# Fitting a nanobody to a DUF4160 helix

How does a binder cover exposed hydrophobic side chains while accommodating the charged ones beside them? That is the problem posed by a DUF4160 domain-containing protein from Azospirillum, where a helix and its neighboring loops and strand mix leucine, isoleucine and proline with arginine and glutamate. Every binding verdict here rests on predicted interfaces, so structures and outcomes alike are computed, not measured.

Target sequence: MPILARIGNARVYIYADDHNPPHFHVVGPDFNLLVRINDLVTLKGSAPPDTTRKVLDWAADNRPLLALRWIEINGEE

Starting nanobody: QVQLVESGGGLVQAGGSLRLSCAASGYTIDDLAMGWFRQAPGKEREGVAAMSPGGGRTLYADSVKGRFTISRDKGKNTVYLQMDSLKPEDTATYYCAALRRISEDTYALHWGQGTQVTVSS

A model of the two together, with the target as the first chain:
Amino acid sequence: MPILARIGNARVYIYADDHNPPHFHVVGPDFNLLVRINDLVTLKGSAPPDTTRKVLDWAADNRPLLALRWIEINGEE
Amino acid sequence: QVQLVESGGGLVQAGGSLRLSCAASGYTIDDLAMGWFRQAPGKEREGVAAMSPGGGRTLYADSVKGRFTISRDKGKNTVYLQMDSLKPEDTATYYCAALRRISEDTYALHWGQGTQVTVSS
């Protein structure tokens, strides 16, 4: 699965997943954080606070990118 | 490099219909994830409808499901948004966006200029 972004020691991914709502993963050496794309609310997990802040800042500027990437992987046929 | 030109906006009464067009150049729409976003005054830009490269997958915002249909014409390299049963809350500037893969982990997001849709009650 291609990486969408690298932010510090975290990598941002969108996986093939048939549940809603649309979300992305923030993955690091010992953390996994799930964030809803629409409003950037944490759905599950955690990451270090500084990493979380940086990722959410990036995501706020890149919401359309995240949405379009979600459809590439998870859109209905 | 990708250039997107929207058209088809206008003023329409509630319950009416409009069809927006987004003509792409520079790349074939088979290589682009494309979508429609909208922004009303005082609100953040939100996703409306999107289509995967090649047109095989689609997604709609819950607020437009059953009323809006995204489609494409490969020969014209154009993506459409058919908007039916329009409501005053659909009033916004509608933007076409295209996502292009630059490298393994880098993507470029391209925007059109926007087209105004105004739905009167």

Numbering is sequential along each chain and follows no antibody scheme. Every mutation is made in the incumbent, the best nanobody so far.

## G35→K and A50→G

G35 in CDR1 grazes target L68, and A50 in CDR2 rests against target I71. Does this pair of mutations deserve priority?

No, predicted binding falls sharply. No reliable pose emerges. Lysine may crowd the helix while glycine removes a contact, but their effects cannot be separated.

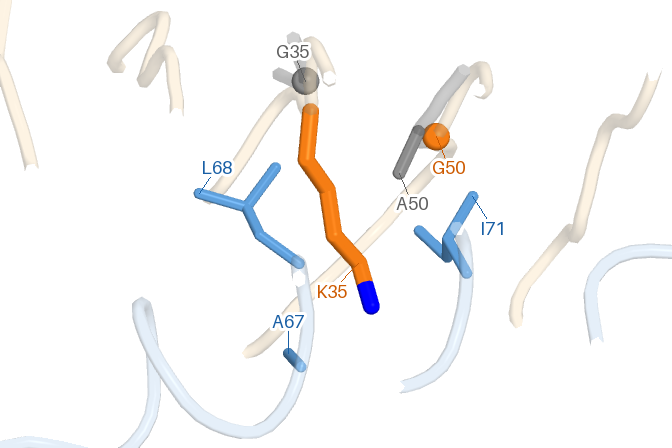
G35→K and A50→G near target A67, L68 and I71, with old side chains gray, new ones orange and target residues blue. The close-ups each come from a single predicted structure, whose polar contacts are dashed; the text follows the consensus of the predictions, so the two can differ.

## G35→P

Does changing only G35, at the edge of target L68, to proline leave binding intact?

No, it impairs predicted binding. The nanobody's placement becomes uncertain, perhaps because this position needs glycine's small size or backbone freedom.

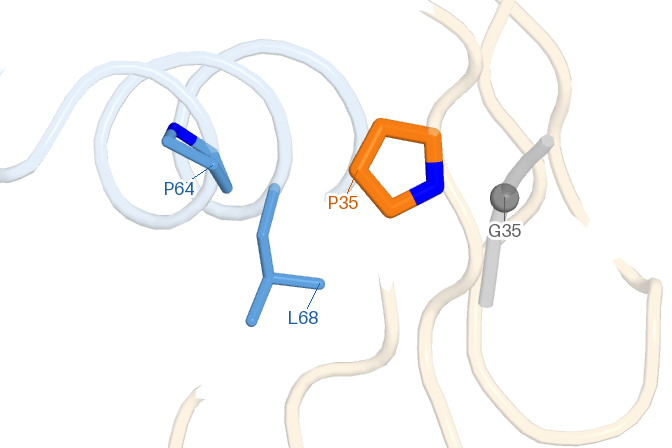
G35→P with target P64 and L68.

## L109→N

L109 in CDR3 lies against target P64. Does binding rise with asparagine here?

No, it is predicted to fall. The design has no dependable pose, and a polar amide probably suits the proline ring less well than leucine does.

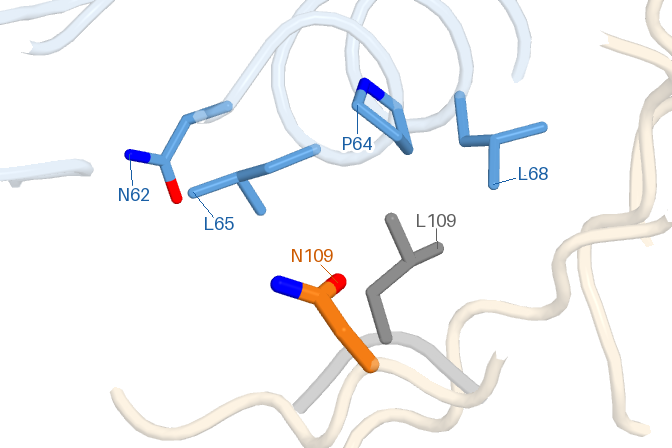
L109→N with target N62, P64, L65 and L68.

## T28→S

T28 in CDR1 makes no consistent target contact. How does serine affect the bound state?

The modelled bound state is essentially unaltered. Serine also stays clear of the target, so the missing methyl group seems to matter little.

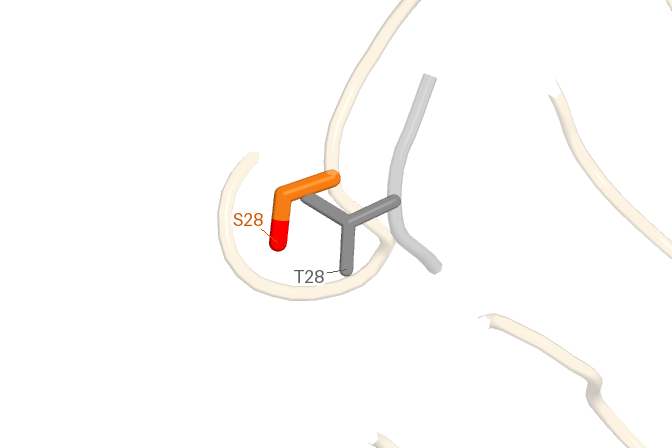
T28→S, with no target residue near enough to draw.

## E104→D

E104 in CDR3 brushes target P2 and I3. What is the net effect of shortening it to aspartate?

Almost none is predicted. Aspartate keeps both the charge and the glancing contacts. The starting design remains the incumbent.

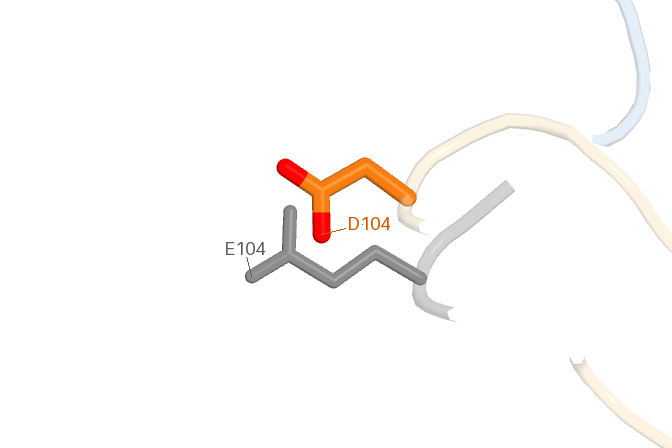
E104→D, with no target residue in range.

## A50→H

A50 in CDR2 offers target I71 only a methyl group. Is histidine here worth prioritizing?

Yes, predicted binding rises, and this design becomes the incumbent. H50 meets target L68, while binder A33, S52 and L59 gain contacts with target L68, I71 and W70, respectively. The ring may improve the fit along the helix enough to offset binder R57 losing its salt bridge to target E77, and binder D105 leaving target I3.

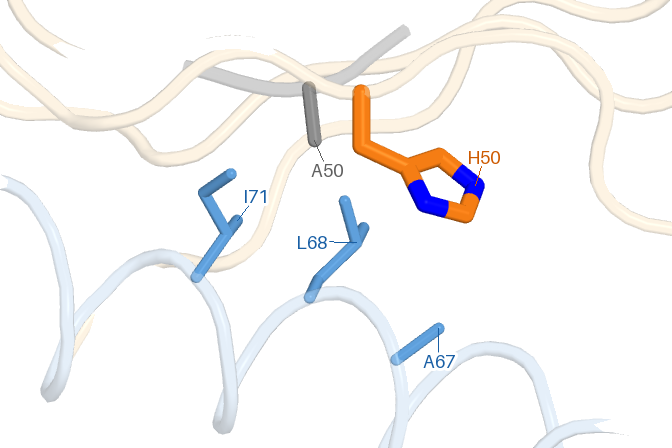
A50→H with target A67, L68 and I71.

## S52→W

S52 in CDR2 now sits against target I71. Does tryptophan here leave binding intact?

No, predicted binding is severely impaired. No convincing complex forms, suggesting that the indole cannot fit where serine does.

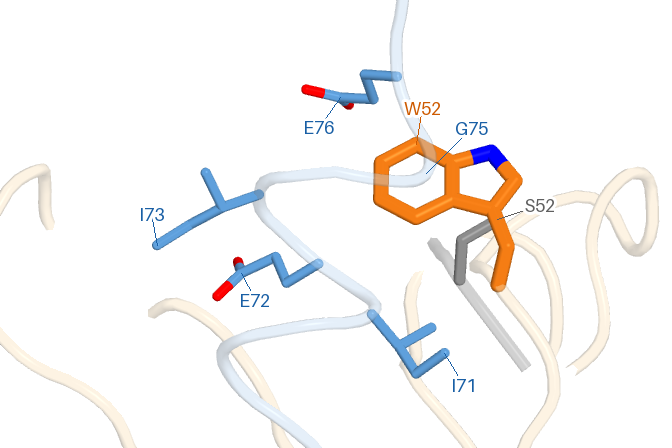
S52→W with target I71, E72, I73, G75 and E76.

## A33→W

A33 in CDR1 nestles against target L68 and E72. Does binding rise when it becomes tryptophan?

No, computed binding falls steeply. The pose becomes unreliable, probably because a large ring pushes against a helix that alanine already reaches.

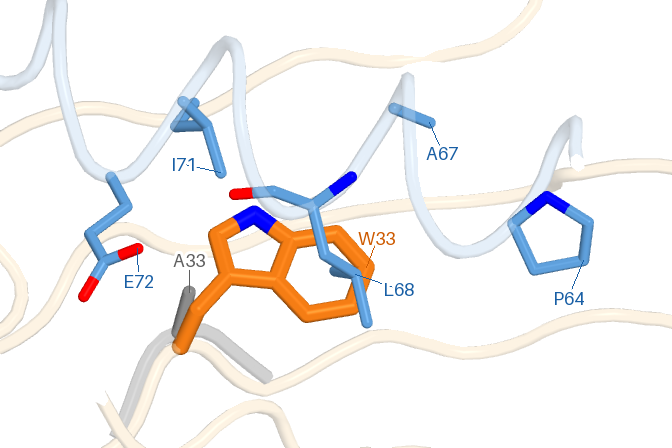
A33→W laid onto the earlier design's pose, with target P64, A67, L68, I71 and E72.

## G35→A and Y107→H

G35 skims target L68. Y107 in CDR3 lies against target L4 and R69 and hydrogen-bonds to the latter. What do these mutations do to the bound state?

They strongly destabilize it in the prediction, leaving no trustworthy pose. Alanine may crowd position 35, or the shorter histidine may miss tyrosine's partners. Neither mutation is tested alone.

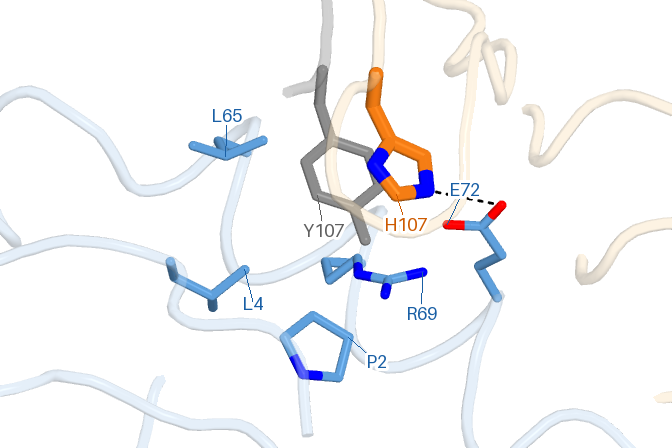
Y107→H with target P2, L4, L65, R69 and E72.

## P53→R

P53 in CDR2 presses against target E72. What is the net effect of arginine here?

A large loss in predicted binding. R53 keeps the contact and adds a salt bridge and a backbone hydrogen bond to target E72, which binder S52 now also touches. Binder L59, however, loses target W70. The contacts hardly explain so large a drop; proline's rigidity may be what the loop needs.

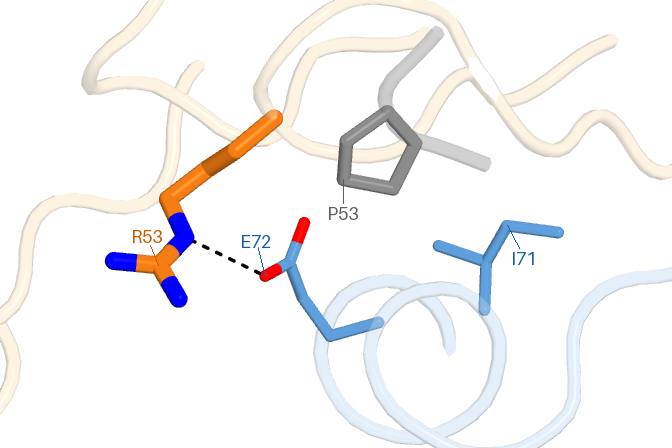
P53→R with target I71 and E72.

## A108→R

A108 in CDR3 has no lasting contact with the target. Should the arginine design take priority?

Yes, binding is expected to rise, and this becomes the incumbent, with H50 retained. R108 has no regular target partner either, so the contacts leave the gain unexplained.

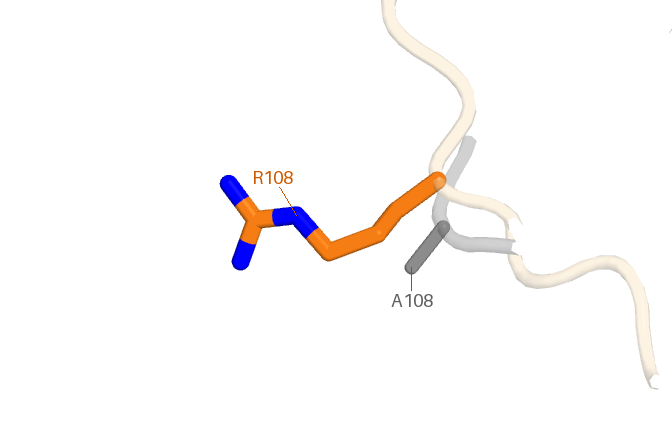
A108→R, with no target residue close enough to show.

## L99→M

L99 in CDR3 sits among target L65, L68 and R69. Does methionine leave binding intact?

No, modelled binding weakens. M99 keeps those partners and adds target E72, but binder H50 and L59 lose target I71 as binder R57 gains it. Branched leucine may seat the helix better than flexible methionine.

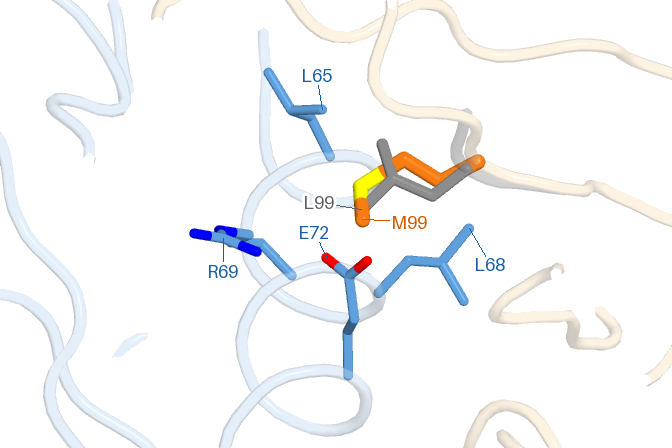
L99→M with target L65, L68, R69 and E72.

## A97→D and R101→Q

In CDR3, A97 just reaches target L68, and R101 leans on target P2. Does binding rise after both mutations?

No, predicted binding drops heavily, and no pose is credible. Burying a carboxylate beside leucine is a plausible cost, although losing the arginine could also contribute.

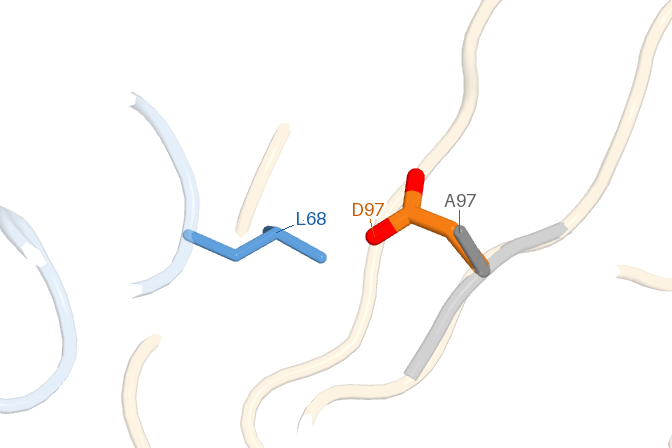
A97→D laid onto the earlier design's pose, with target L68.

## A98→F

A98 in CDR3 makes only marginal contact with target L68. How does phenylalanine affect the bound state?

Its computed stability is about the same, so the incumbent stays. F98 still only grazes target L68, and binder A33 loses its contact with that residue. The ring probably points away from the interface.

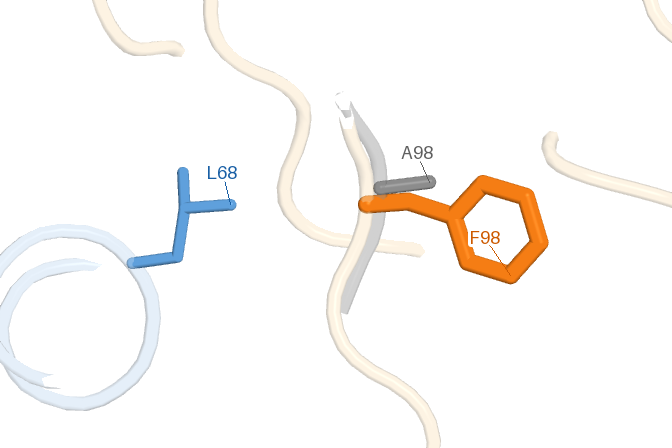
A98→F with target L68.

## Y107→W and L109→M

In CDR3, Y107 contacts target L4 and hydrogen-bonds to target R69, while L109 covers target P64 and L65. What is the net effect of mutating both?

A net gain in predicted binding, and both mutations join the incumbent. W107 lies against target P2, L4 and R69 and hydrogen-bonds to target E72. M109 spans target P64, L65 and L68. Binder R57 gains a backbone hydrogen bond with target G75, while binder R101 loses target P2. Broader nonpolar coverage may explain the gain, but neither mutation can be credited alone.

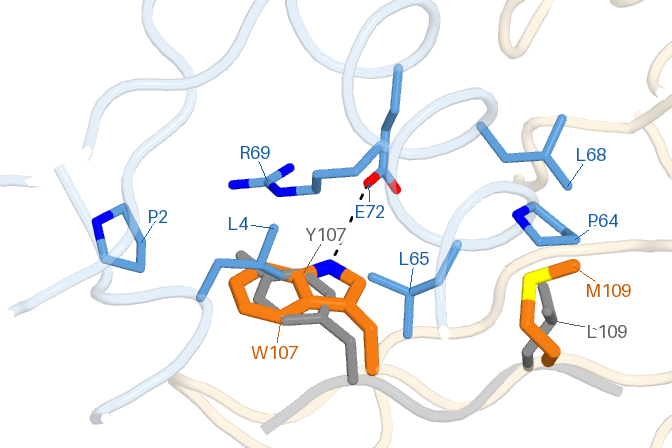
Y107→W and L109→M with target P2, L4, P64, L65, L68, R69 and E72.

## P53→I

P53 in CDR2 still rests on target E72. Does isoleucine here merit priority?

No, predicted binding falls sharply. I53 keeps the contact and adds a backbone hydrogen bond, and binder R57 and T58 gain hydrogen bonds too. Yet binder A33 loses target L68 and E72, and binder S52 loses its hydrogen bond to target G75. As with arginine, replacing proline may reshape the loop.

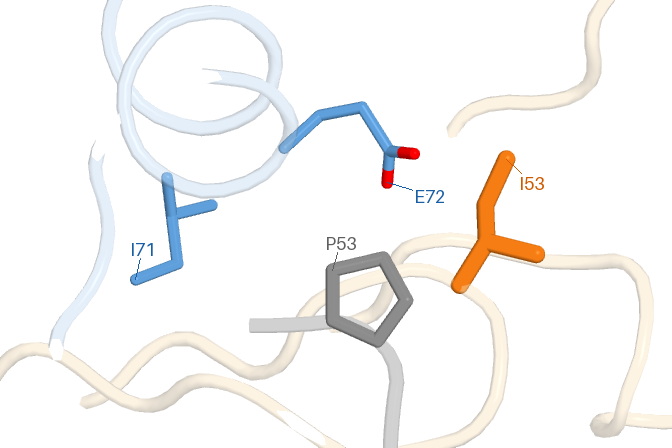
P53→I with target I71 and E72.

## G56→Y

G56 in CDR2 lightly touches target G75. Does tyrosine leave binding intact?

Yes, predicted binding is essentially untouched, and the incumbent stands. Y56 meets target E77, but binder R57 loses that residue and its backbone hydrogen bond with target G75, apparently an even trade.

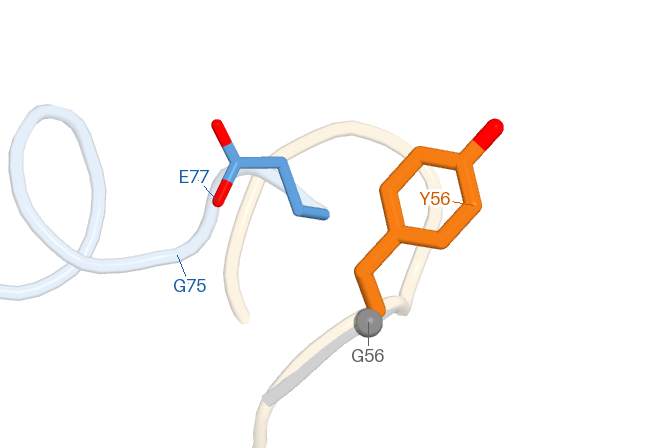
G56→Y with target G75 and E77.

## What the target favors

The overall best design carries A50→H, Y107→W, A108→R and L109→M. Its interface is modelled with confidence, and it is predicted to bind far better than the starting nanobody.

Final sequence: QVQLVESGGGLVQAGGSLRLSCAASGYTIDDLAMGWFRQAPGKEREGVAHMSPGGGRTLYADSVKGRFTISRDKGKNTVYLQMDSLKPEDTATYYCAALRRISEDTWRMHWGQGTQVTVSS

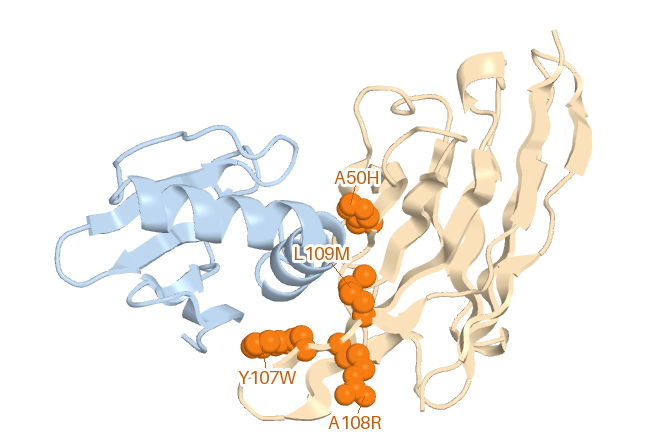
The final complex, with the target pale blue, the binder pale orange and side chains that differ from the start as orange spheres.

The predictions favor close, largely nonpolar coverage of the target helix at P64, L65, L68 and I71. On the binder, this comes from histidine at 50, leucines at 59 and 99, a hydrophobic side chain at 109, and the framework aromatics F37 and W111. Tryptophan at 107, favored together with methionine at 109, reaches target P2 and L4 and offers a hydrogen bond to target E72.

Polar contacts surround this core. Binder E44 and D105 pair with target R63 and R6, respectively, while binder S52 and R57 hold the target backbone around G75. Arginine at binder position 108 is favored for no evident reason.

The predictions also favor keeping binder positions 33 and 52 small, with glycine at 35 and proline at 53. They argue against asparagine at 109, methionine at 99, and A97→D combined with R101→Q. Added contacts, even a salt bridge, do not ensure better predicted binding when the surrounding fit shifts.